# Single swaps in an antibody Fv modelled against a bacterial toxin PIN domain

The starting design was a 220-residue antibody Fv whose VL domain rested against a mostly helical face of the target, the PIN domain of a bacterial toxin.

Target sequence: MKYLLDTNICIYFLNQNEKIVNKINKTSAADLAVSIISLAELQFGAFNSQKIKNNSKKITAFQEALEIITLTPAITEKYASIKAELHKTGQPVDDFDLLIGATAIVYDLILVTNNQQHFARMKEVQLENWLE

Starting design: VH: DVQLQESGPSLVKPSQTLSLTCSVTGDSISSGEWSWIRKFPGNRLEYMGFVDEDGSTFYNPSLKSRISITRDTSKNQYYLDLNSVTTEDTATYYCANLKKAYWGQGTLVTVSA VL: DIVLTQSPATLSVTPGNSVSLSCRASQSIDMFFHWYQQKSHESPRLLIKYVFKLMSGIPSRFSGSGSGTDFTLSINSVETEDFGMYFCQQSSTDNITFGGGTKLEIK

Modelled complex:
């Protein structure tokens, strides 16, 4: 595993964005992973949509196709450490972004995102933007 | 270990009903979708249909007037009936659960006068 | 019906070389796409599910790519055990269909 795809990148792929599809097709599937947190966000999007059954089938196929990294005590400890540091400096970050970033740090993965500002405060995370 | 085994006649006369049994061991047919697929001479695969956990069926539209797929959960078996066969129904017949990647060994059925 | 068109029909390759097999769907099937191998006198064997997912026990020289309508099976450094028939399959609807197959044979 080399890359962790954030939720928005997963959405671009599922919507067949040409740049993301091309980049994923040039990358070994064994090198791609998705956080359980991003899966939860995708599943929420399916249940909150006008085509619940169709979108849930797409998310299930996506889940079956890629490695899903679940939460572990190591990830929750990293999340809590970073959150406490950011809280002390008055720089809060959304909990889901913190958990996704912590997953990337613990597994030594490059986080693929088009929202680098969301993760900029997490100094240990390595970032790439596949839409550029 | 899960095993699917096809059984039934290897020779059927035109206009008769082809009847096959799939016996499943190591898993229960009371859940999931249980399918029949056939392979013609010349290596063409055709999906025939399934029976699911509710007893509901799907049949390939090309076969819909002639096909029946049923099950007996107490025997852990499901069945294929194909009516009014012709020589064009000569094929190797497989039972399968595609979502779990289970396949039987296949049984050749020849339709000949 | 969703038609799957495989190309080429036959692919001759010297062991050690790499190959790609193509499958095209007549309409978008999203990721509901799978690859099978079938050797003589054997049942079909699922190689890859949902475009990318290599099944347990399948060598890492096999990989899948594509989305929507265009899908590829790649075999890096073909081995003698890889010769046989390859089929694509879609599961976008209950009316499952298979491609016509590609025969991989020794050159």
């Amino acid at each position: 595993m080399k890359y962790l795809l954030d939720t928005n990148i997963c959405i671009y792929f599922l919507n067949q964005n040409e740049k993301i599809v091309n980049k994923i097709n040039k990358t070994s599937a064994a090198d791609l992973a998705v956080s359980i947190i991003s899966l939860a966000e995708l599943q929420f999007g399916a249940f909150n949509s006008q085509k619940i059954k169709n979108n849930s089938k797409k998310i299930t196929a996506f889940q079956e196709a890629l490695e899903i990294i679940t939460l572990t005590p190591a990830i929750t400890e990293k999340y809590a450490s970073i959150k406490a540091e950011l809280h002390k400096t008055g720089q809060p970050v959304d909990d889901f972004d913190l958990l996704i970033g912590a997953t990337a740090i613990v597994y030594d993965l490059i986080l693929v995102t088009n929202n680098q500002q969301h993760f900029a405060r997490m100094k240990e995370v390595q970032l790439e933007n596949w839409l550029e | 270990d899960v095993q699917l085994q096809e059984s039934g006649p290897s020779l059927v006369k035109p206009s008769q009903t082809l009847s096959l049994t799939c016996s499943v061991t190591g898993d229960s047919i009371s859940s999931g979708e249980w399918s029949w697929i056939r392979k013609f001479p010349g290596n063409r695969l055709e999906y025939m249909g399934f029976v699911d956990e509710d007893g509901s069926t799907f049949y390939n539209p090309s076969l819909k007037s002639r096909i029946s797929i049923t099950r007996d959960t107490s025997k852990n078996q499901y069945y294929l009936d194909l009516n009014s066969v012709t020589t064009e129904d000569t094929a190797t017949y497989y039972c399968a659960n595609l979502k779990k990647a289970y396949w039987g060994q296949g049984t050749l059925v020849t339709v000949s006068a | 019906d969703i038609v799957l068109t495989q190309s080429p029909a036959t692919l001759s390759v010297t062991p050690g070389n790499s190959v790609s097999l193509s499958c095209r769907a007549s309409q978008s099937i999203d990721m509901f796409f799978h690859w099978y191998q079938q050797k003589s006198h054997e049942s079909p064997r699922l190689l890859i599910k949902y475009v990318f997912k290599l099944m347990s026990g399948i060598p890492s020289r096999f990989s899948g790519s594509g989305s929507g309508t265009d899908f590829t099976l790649s075999i890096n450094s073909v081995e003698t055990e890889d010769f046989g028939m390859y089929f694509c399959q879609q599961s976008s609807t209950d009316n499952i269909t298979f491609g016509g197959g590609t025969k991989l044979e020794i050159k």

Residues are numbered sequentially along each chain, without an antibody numbering scheme, and binder residues are marked VH or VL. All structures and binding outcomes described here were computed, and none was tested by experiment.

At the start, VL M31 in CDR-L1 and VL F52 in CDR-L2 covered a hydrophobic patch formed by target F13, I24 and F62. VL F32, Y50 and K53 lay along the target helix that carries K57, K58, A61, E64 and A65. Salt bridges joined VL D30 to target K58 and the framework residue VL K49 to target E64. The framework also met target N25 through VL S65 and G66, and the backbone of VL S92 in CDR-L3 was hydrogen-bonded to target K57.

## VL D30G

Glycine replaced VL D30, the CDR-L1 aspartate paired with target K58. The D30G variant was predicted to bind the target worse than the starting design and was set aside. The Fv adopted a different pose, in which VL G30 only grazed target N25. Losing the charge pair, and perhaps loosening the loop, may have removed a restraint on the Fv's orientation.

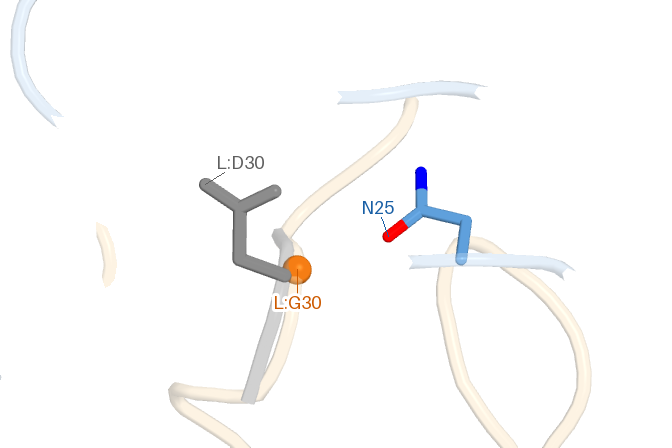
VL D30G is shown near target N25, with the earlier binder laid onto the new pose, the old side chain in gray, the new residue in orange and the target in blue. In every panel, a dashed line is a polar contact in that particular model; only those that persist from model to model count as bonds in the text.

## VL Y50S

VL Y50 in CDR-L2, which lay against target A61, E64 and A65, was swapped for serine. The computed effect on binding was strongly unfavorable, so the tyrosine stayed. The variant could not be placed reliably on the target, leaving no new contacts to interpret. Alanines leave a flat stretch on a helix that an aromatic ring can cover, and serine was probably too small to do so.

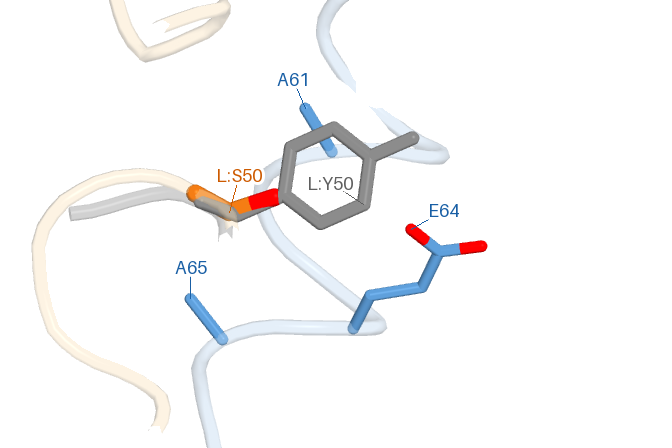
VL Y50S is shown with target A61, E64 and A65.

## VL F52Y

This swap added a hydroxyl to VL F52, the CDR-L2 ring resting on target F13 and I24. It left predicted affinity about where it was and was not carried forward. VL Y52 retained the hydrophobic contacts and formed a hydrogen bond to target N25. That bond may have done little more than replace bonds to water.

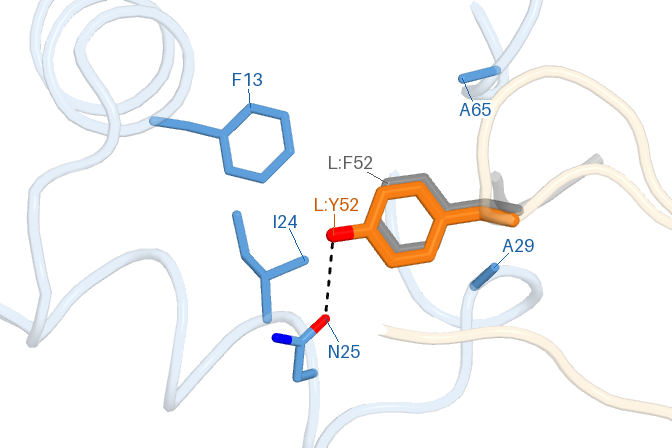
VL F52Y is shown among target F13, I24, N25, A29 and A65.

## VL S92A

Alanine took the place of VL S92, whose backbone was hydrogen-bonded to target K57. Predicted affinity for the S92A variant stayed about the same, and serine was retained. The bond persisted, although VL Y50 lost its contact with target A65. Because this CDR-L3 position engaged the target through its main chain, the hydroxyl was probably dispensable.

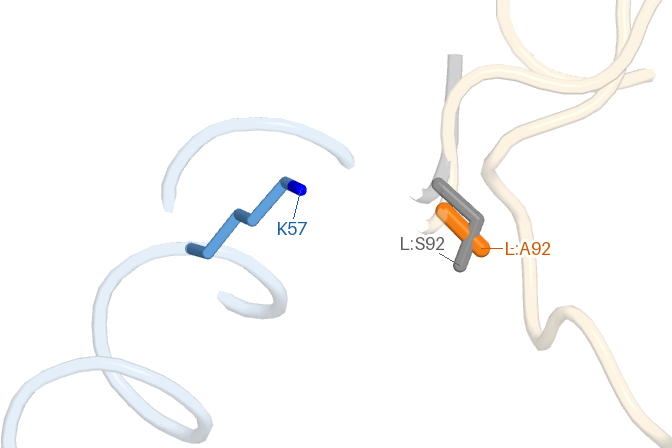
VL S92A is shown beside target K57.

## VL Y50M

The ring of VL Y50, spread over target A61, E64 and A65, was exchanged for methionine. The Y50M variant was predicted to bind far worse, and the starting design remained the best so far. No dependable pose emerged. Taken with the serine result, this suggested that hydrophobicity alone was insufficient and that the site favored tyrosine's broad, rigid shape. Neither swap separated the role of the ring from that of its hydroxyl.

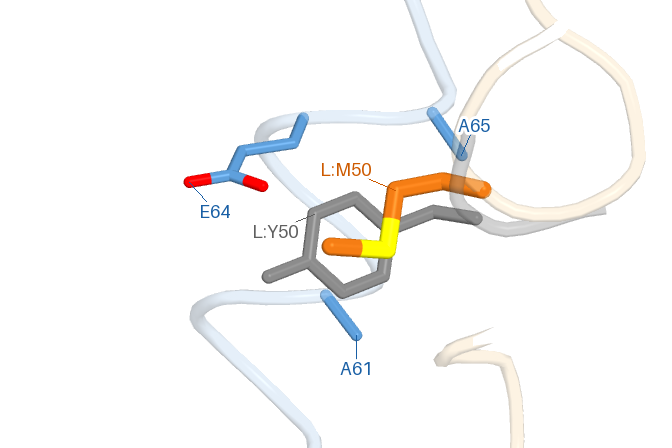
VL Y50M is shown with target A61, E64 and A65.

## VL M31L

VL M31 in CDR-L1, which touched target F13 and F62, became leucine. The modelled effect on binding was favorable, and this variant became the best design so far. VL L31 held both phenylalanines and also reached target A61. Elsewhere, VL F52 gained contact with target A29, while VL D30 lost its salt bridge to target K58. Leucine, branched and less flexible than methionine, probably fitted the hydrophobic patch more snugly.

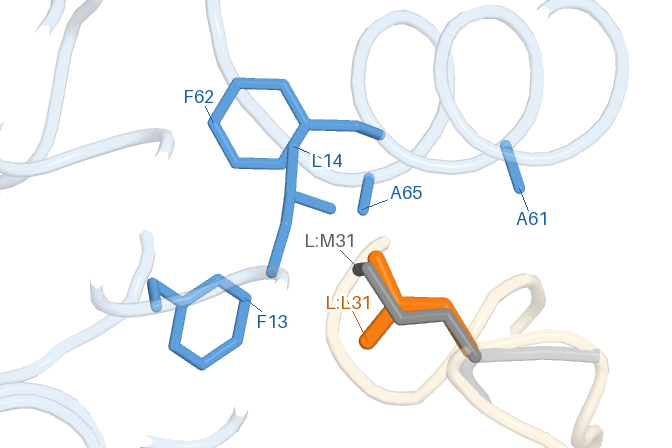
VL M31L is shown among target F13, L14, A61, F62 and A65.

## VL K53R

In the M31L design, VL K53 of CDR-L2 only brushed target E64, A65 and E67. Swapping it for arginine improved predicted affinity, making VL M31L+K53R the best design so far. VL R53 donated hydrogen bonds to the backbone of target E64 and L66, lay against A65 and formed a salt bridge with E67. The target helix gives way to a loop here, and the broad guanidinium group probably bridged free carbonyls and the nearby carboxylate better than lysine's amine could.

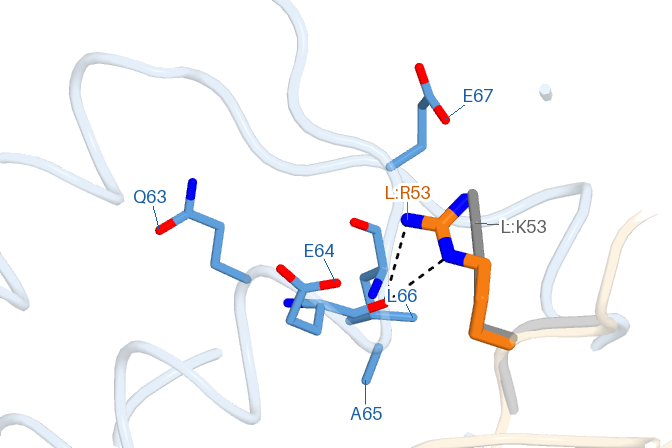
VL K53R is shown with target Q63, E64, A65, L66 and E67.

## VL F52L

Leucine replaced VL F52, which by now contacted target F13, I24, A29 and A65. Predicted affinity for the F52L variant was essentially unchanged, and phenylalanine was kept. VL L52 made only light contact with those residues and target L66, and VL S67 no longer rested on target F13. The looser contacts did not explain the neutral result, though a sizeable aliphatic side chain appeared able to stand in for the ring.

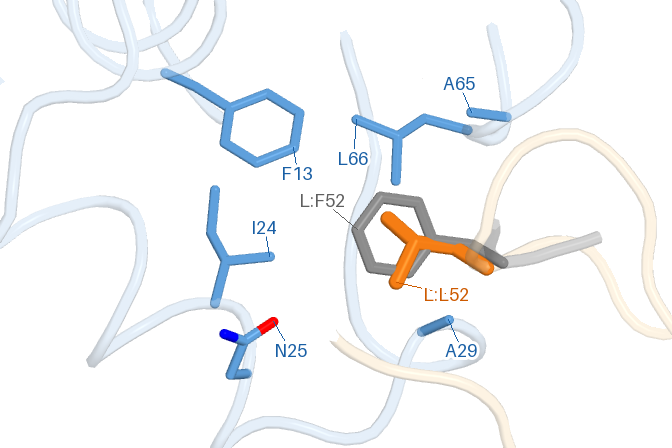
VL F52L is shown among target F13, I24, A29, A65 and L66.

## VL L31Y

VL L31, seated against target F13, A61 and F62, was changed to tyrosine. The L31Y variant was predicted to bind far worse than the best design so far and was dropped. VL Y31 touched target F13, L14 and A61 and hydrogen-bonded to the backbone of K58, but no longer engaged F62. Packing was also lost between VL D30 and target K58, and between VL S67 and target F13. The long, polar-tipped side chain probably could not settle where leucine had.

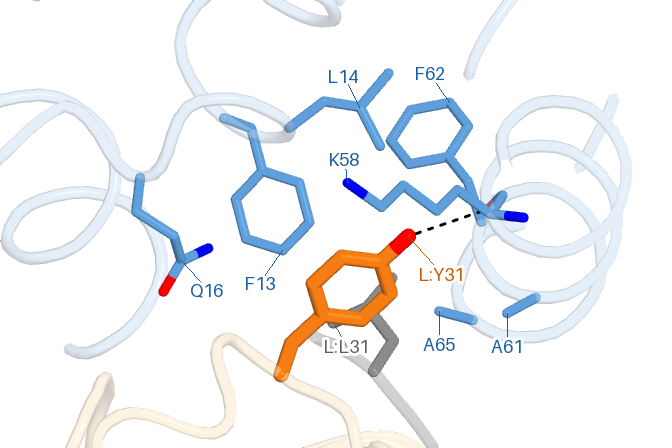
VL L31Y is shown with target F13, L14, K58, A61 and F62.

## VL D30S

Serine replaced VL D30, which in the M31L+K53R design lay against target K58 and again formed a salt bridge with it. The computed effect on binding was strongly unfavorable, and aspartate was retained.

The pose shifted, leaving VL S30 just within reach of target F13 and Q16. VL L31 lost target A61, VL F32 lost target K57, and the salt bridge from VL K49 to target E64 broke. New salt bridges from VH D52 to target K53 and from VH K99 to target E64 evidently did not compensate, nor did a hydrogen bond from VL Y50 to target E64. As with glycine, the movement suggested that the aspartate helped keep the interface in register.

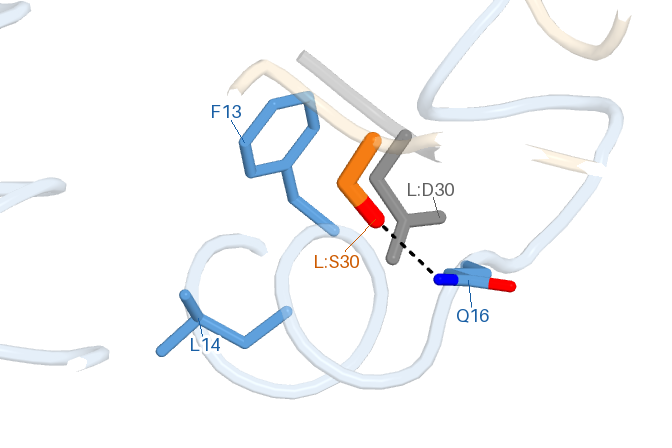
VL D30S is shown near target F13, L14 and Q16, with the earlier binder laid onto the new pose.

## VL S28N

VL S28 in CDR-L1, hydrogen-bonded to the target loop residue Q16, became asparagine. Predicted affinity for the S28N variant went up, and VL S28N+M31L+K53R became the best design so far. VL N28 bonded to the same glutamine, and VL R53 gained packing against target L66. The longer amide side chain may have offered better bonding geometry, but the contacts changed too little to establish a cause.

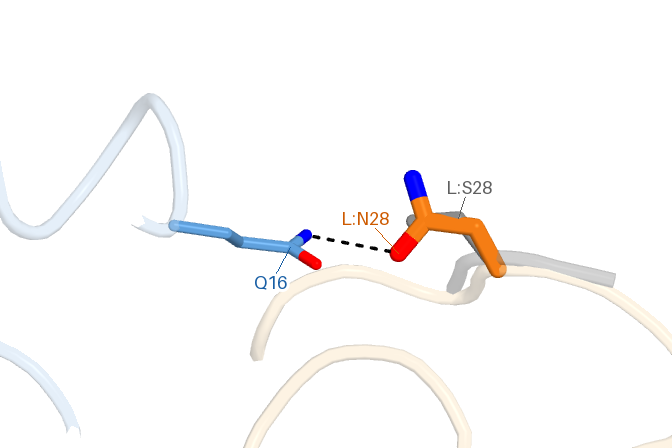
VL S28N is shown beside target Q16.

## VL L31S

This swap put serine in place of VL L31, which still contacted target F13, A61 and F62. The L31S variant was expected to bind far worse and was not kept. VL S31 merely skimmed target F13, while VL F52 lost its packing against target A29 and VL R53 its packing against target L66. A small polar residue probably left the hydrophobic patch poorly covered.

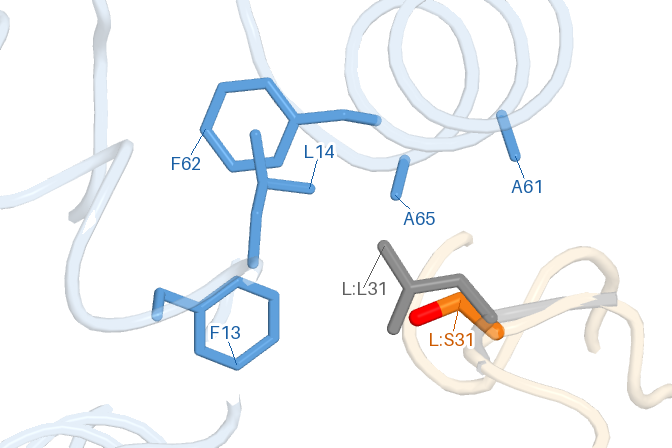
VL L31S is shown among target F13, L14, A61, F62 and A65.

## VL L31Y again

Tyrosine once more replaced VL L31 against target F13, A61 and F62, this time in the design carrying VL N28. Its modelled effect on binding was strongly unfavorable, and leucine stayed. VL Y31 left A61 and F62 of the target, lying instead against F13 and Q16 and hydrogen-bonding to the F13 backbone. VL S67 and G68 also engaged target Q16. However, VL D30 lost target K58, VL F52 lost target A29, and VL R53 lost its bond to the target E64 backbone. In both backgrounds tyrosine found a polar partner and gave up target F62, suggesting a poor match to the site.

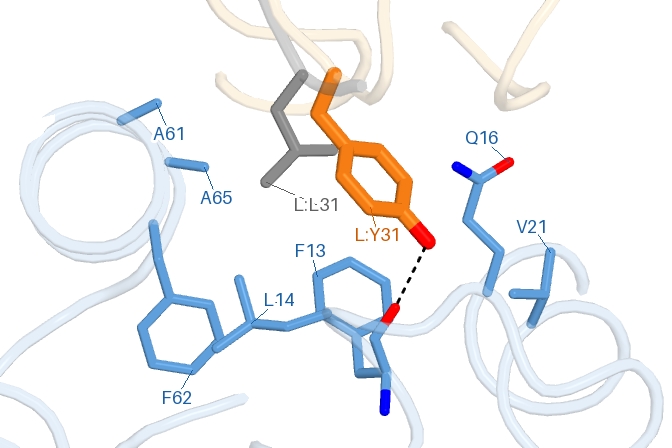
VL L31Y is shown with target F13, L14, Q16, V21, A61 and F62.

## VL F52G

VL F52, resting on target F13, I24 and A29, was swapped for glycine. This greatly weakened predicted affinity, and the variant was discarded. Its position on the target was too uncertain for contacts to be assigned. Since tyrosine and leucine had been tolerated, the likely requirement was hydrophobic bulk, although glycine may also have made CDR-L2 too flexible.

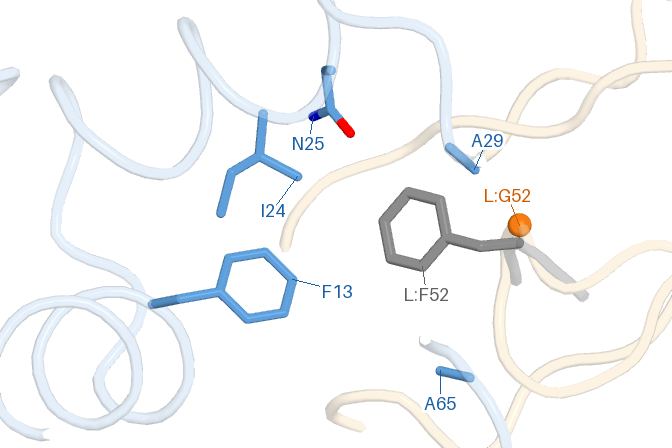
VL F52G is shown with target F13, I24, N25, A29 and A65, with the variant laid onto the earlier design's pose.

## VL L31F

Phenylalanine replaced VL L31 at its site against target F13, A61 and F62. Predicted affinity for the L31F variant went down, though less sharply than with tyrosine or serine, and leucine was retained. VL F31 kept those partners and added target L14, K58 and A65. VL D30 moved its packing from target K58 to Q16, and VL R53 no longer packed against target L66. The ring probably suited the site chemically but was large enough to disturb its neighbors.

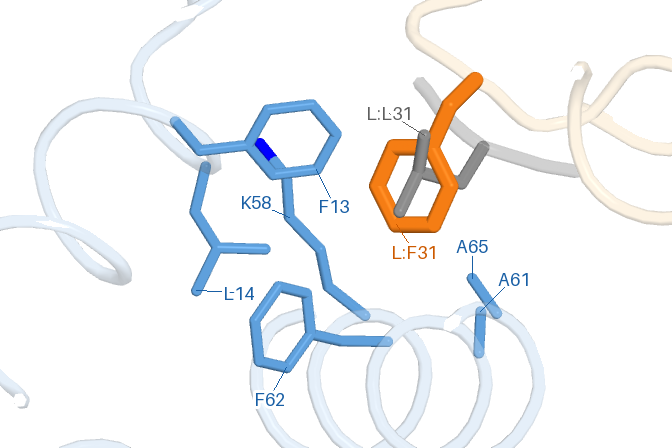
VL L31F is shown among target F13, L14, K58, A61, F62 and A65.

## The final design and the target's preferences

The best design overall was VL S28N+M31L+K53R. It was predicted to bind far better than the starting design, and its interface was modelled with confidence.

Final design: VH: DVQLQESGPSLVKPSQTLSLTCSVTGDSISSGEWSWIRKFPGNRLEYMGFVDEDGSTFYNPSLKSRISITRDTSKNQYYLDLNSVTTEDTATYYCANLKKAYWGQGTLVTVSA VL: DIVLTQSPATLSVTPGNSVSLSCRASQNIDLFFHWYQQKSHESPRLLIKYVFRLMSGIPSRFSGSGSGTDFTLSINSVETEDFGMYFCQQSSTDNITFGGGTKLEIK

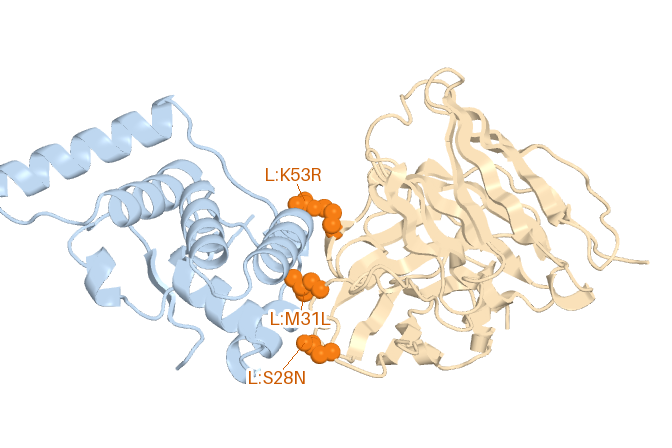
The whole final complex is shown with the target in pale blue, the Fv in pale orange and the side chains of VL S28N+M31L+K53R as orange spheres.

The predictions favored a hydrophobic center carried by VL positions 31, 50 and 52. VL 31 did best with leucine, a medium-sized, branched side chain, against target F13, A61 and F62. VL 50 favored tyrosine over the target helix at A61, E64 and A65. VL 52 accepted phenylalanine, tyrosine or leucine near target F13 and I24.

Around this center, the predictions favored asparagine at VL 28 facing target Q16, aspartate at VL 30 near target K58 and Q16, and arginine at VL 53 reaching the helix end and target E67. In the final model, VL D30 lay against K58 and hydrogen-bonded to Q16 of the target, so its value may not have depended on a salt bridge alone. VL 92 accepted serine or alanine, while VL F32, K49, S65 and G66 made contacts but were never varied.

The predictions disfavored glycine or serine at VL 30, serine or an aromatic ring at VL 31, serine or methionine at VL 50, and glycine at VL 52. Added contacts did not by themselves raise predicted affinity, and the favored side chains were those that appeared to fit their own sites while leaving the surrounding interface largely intact.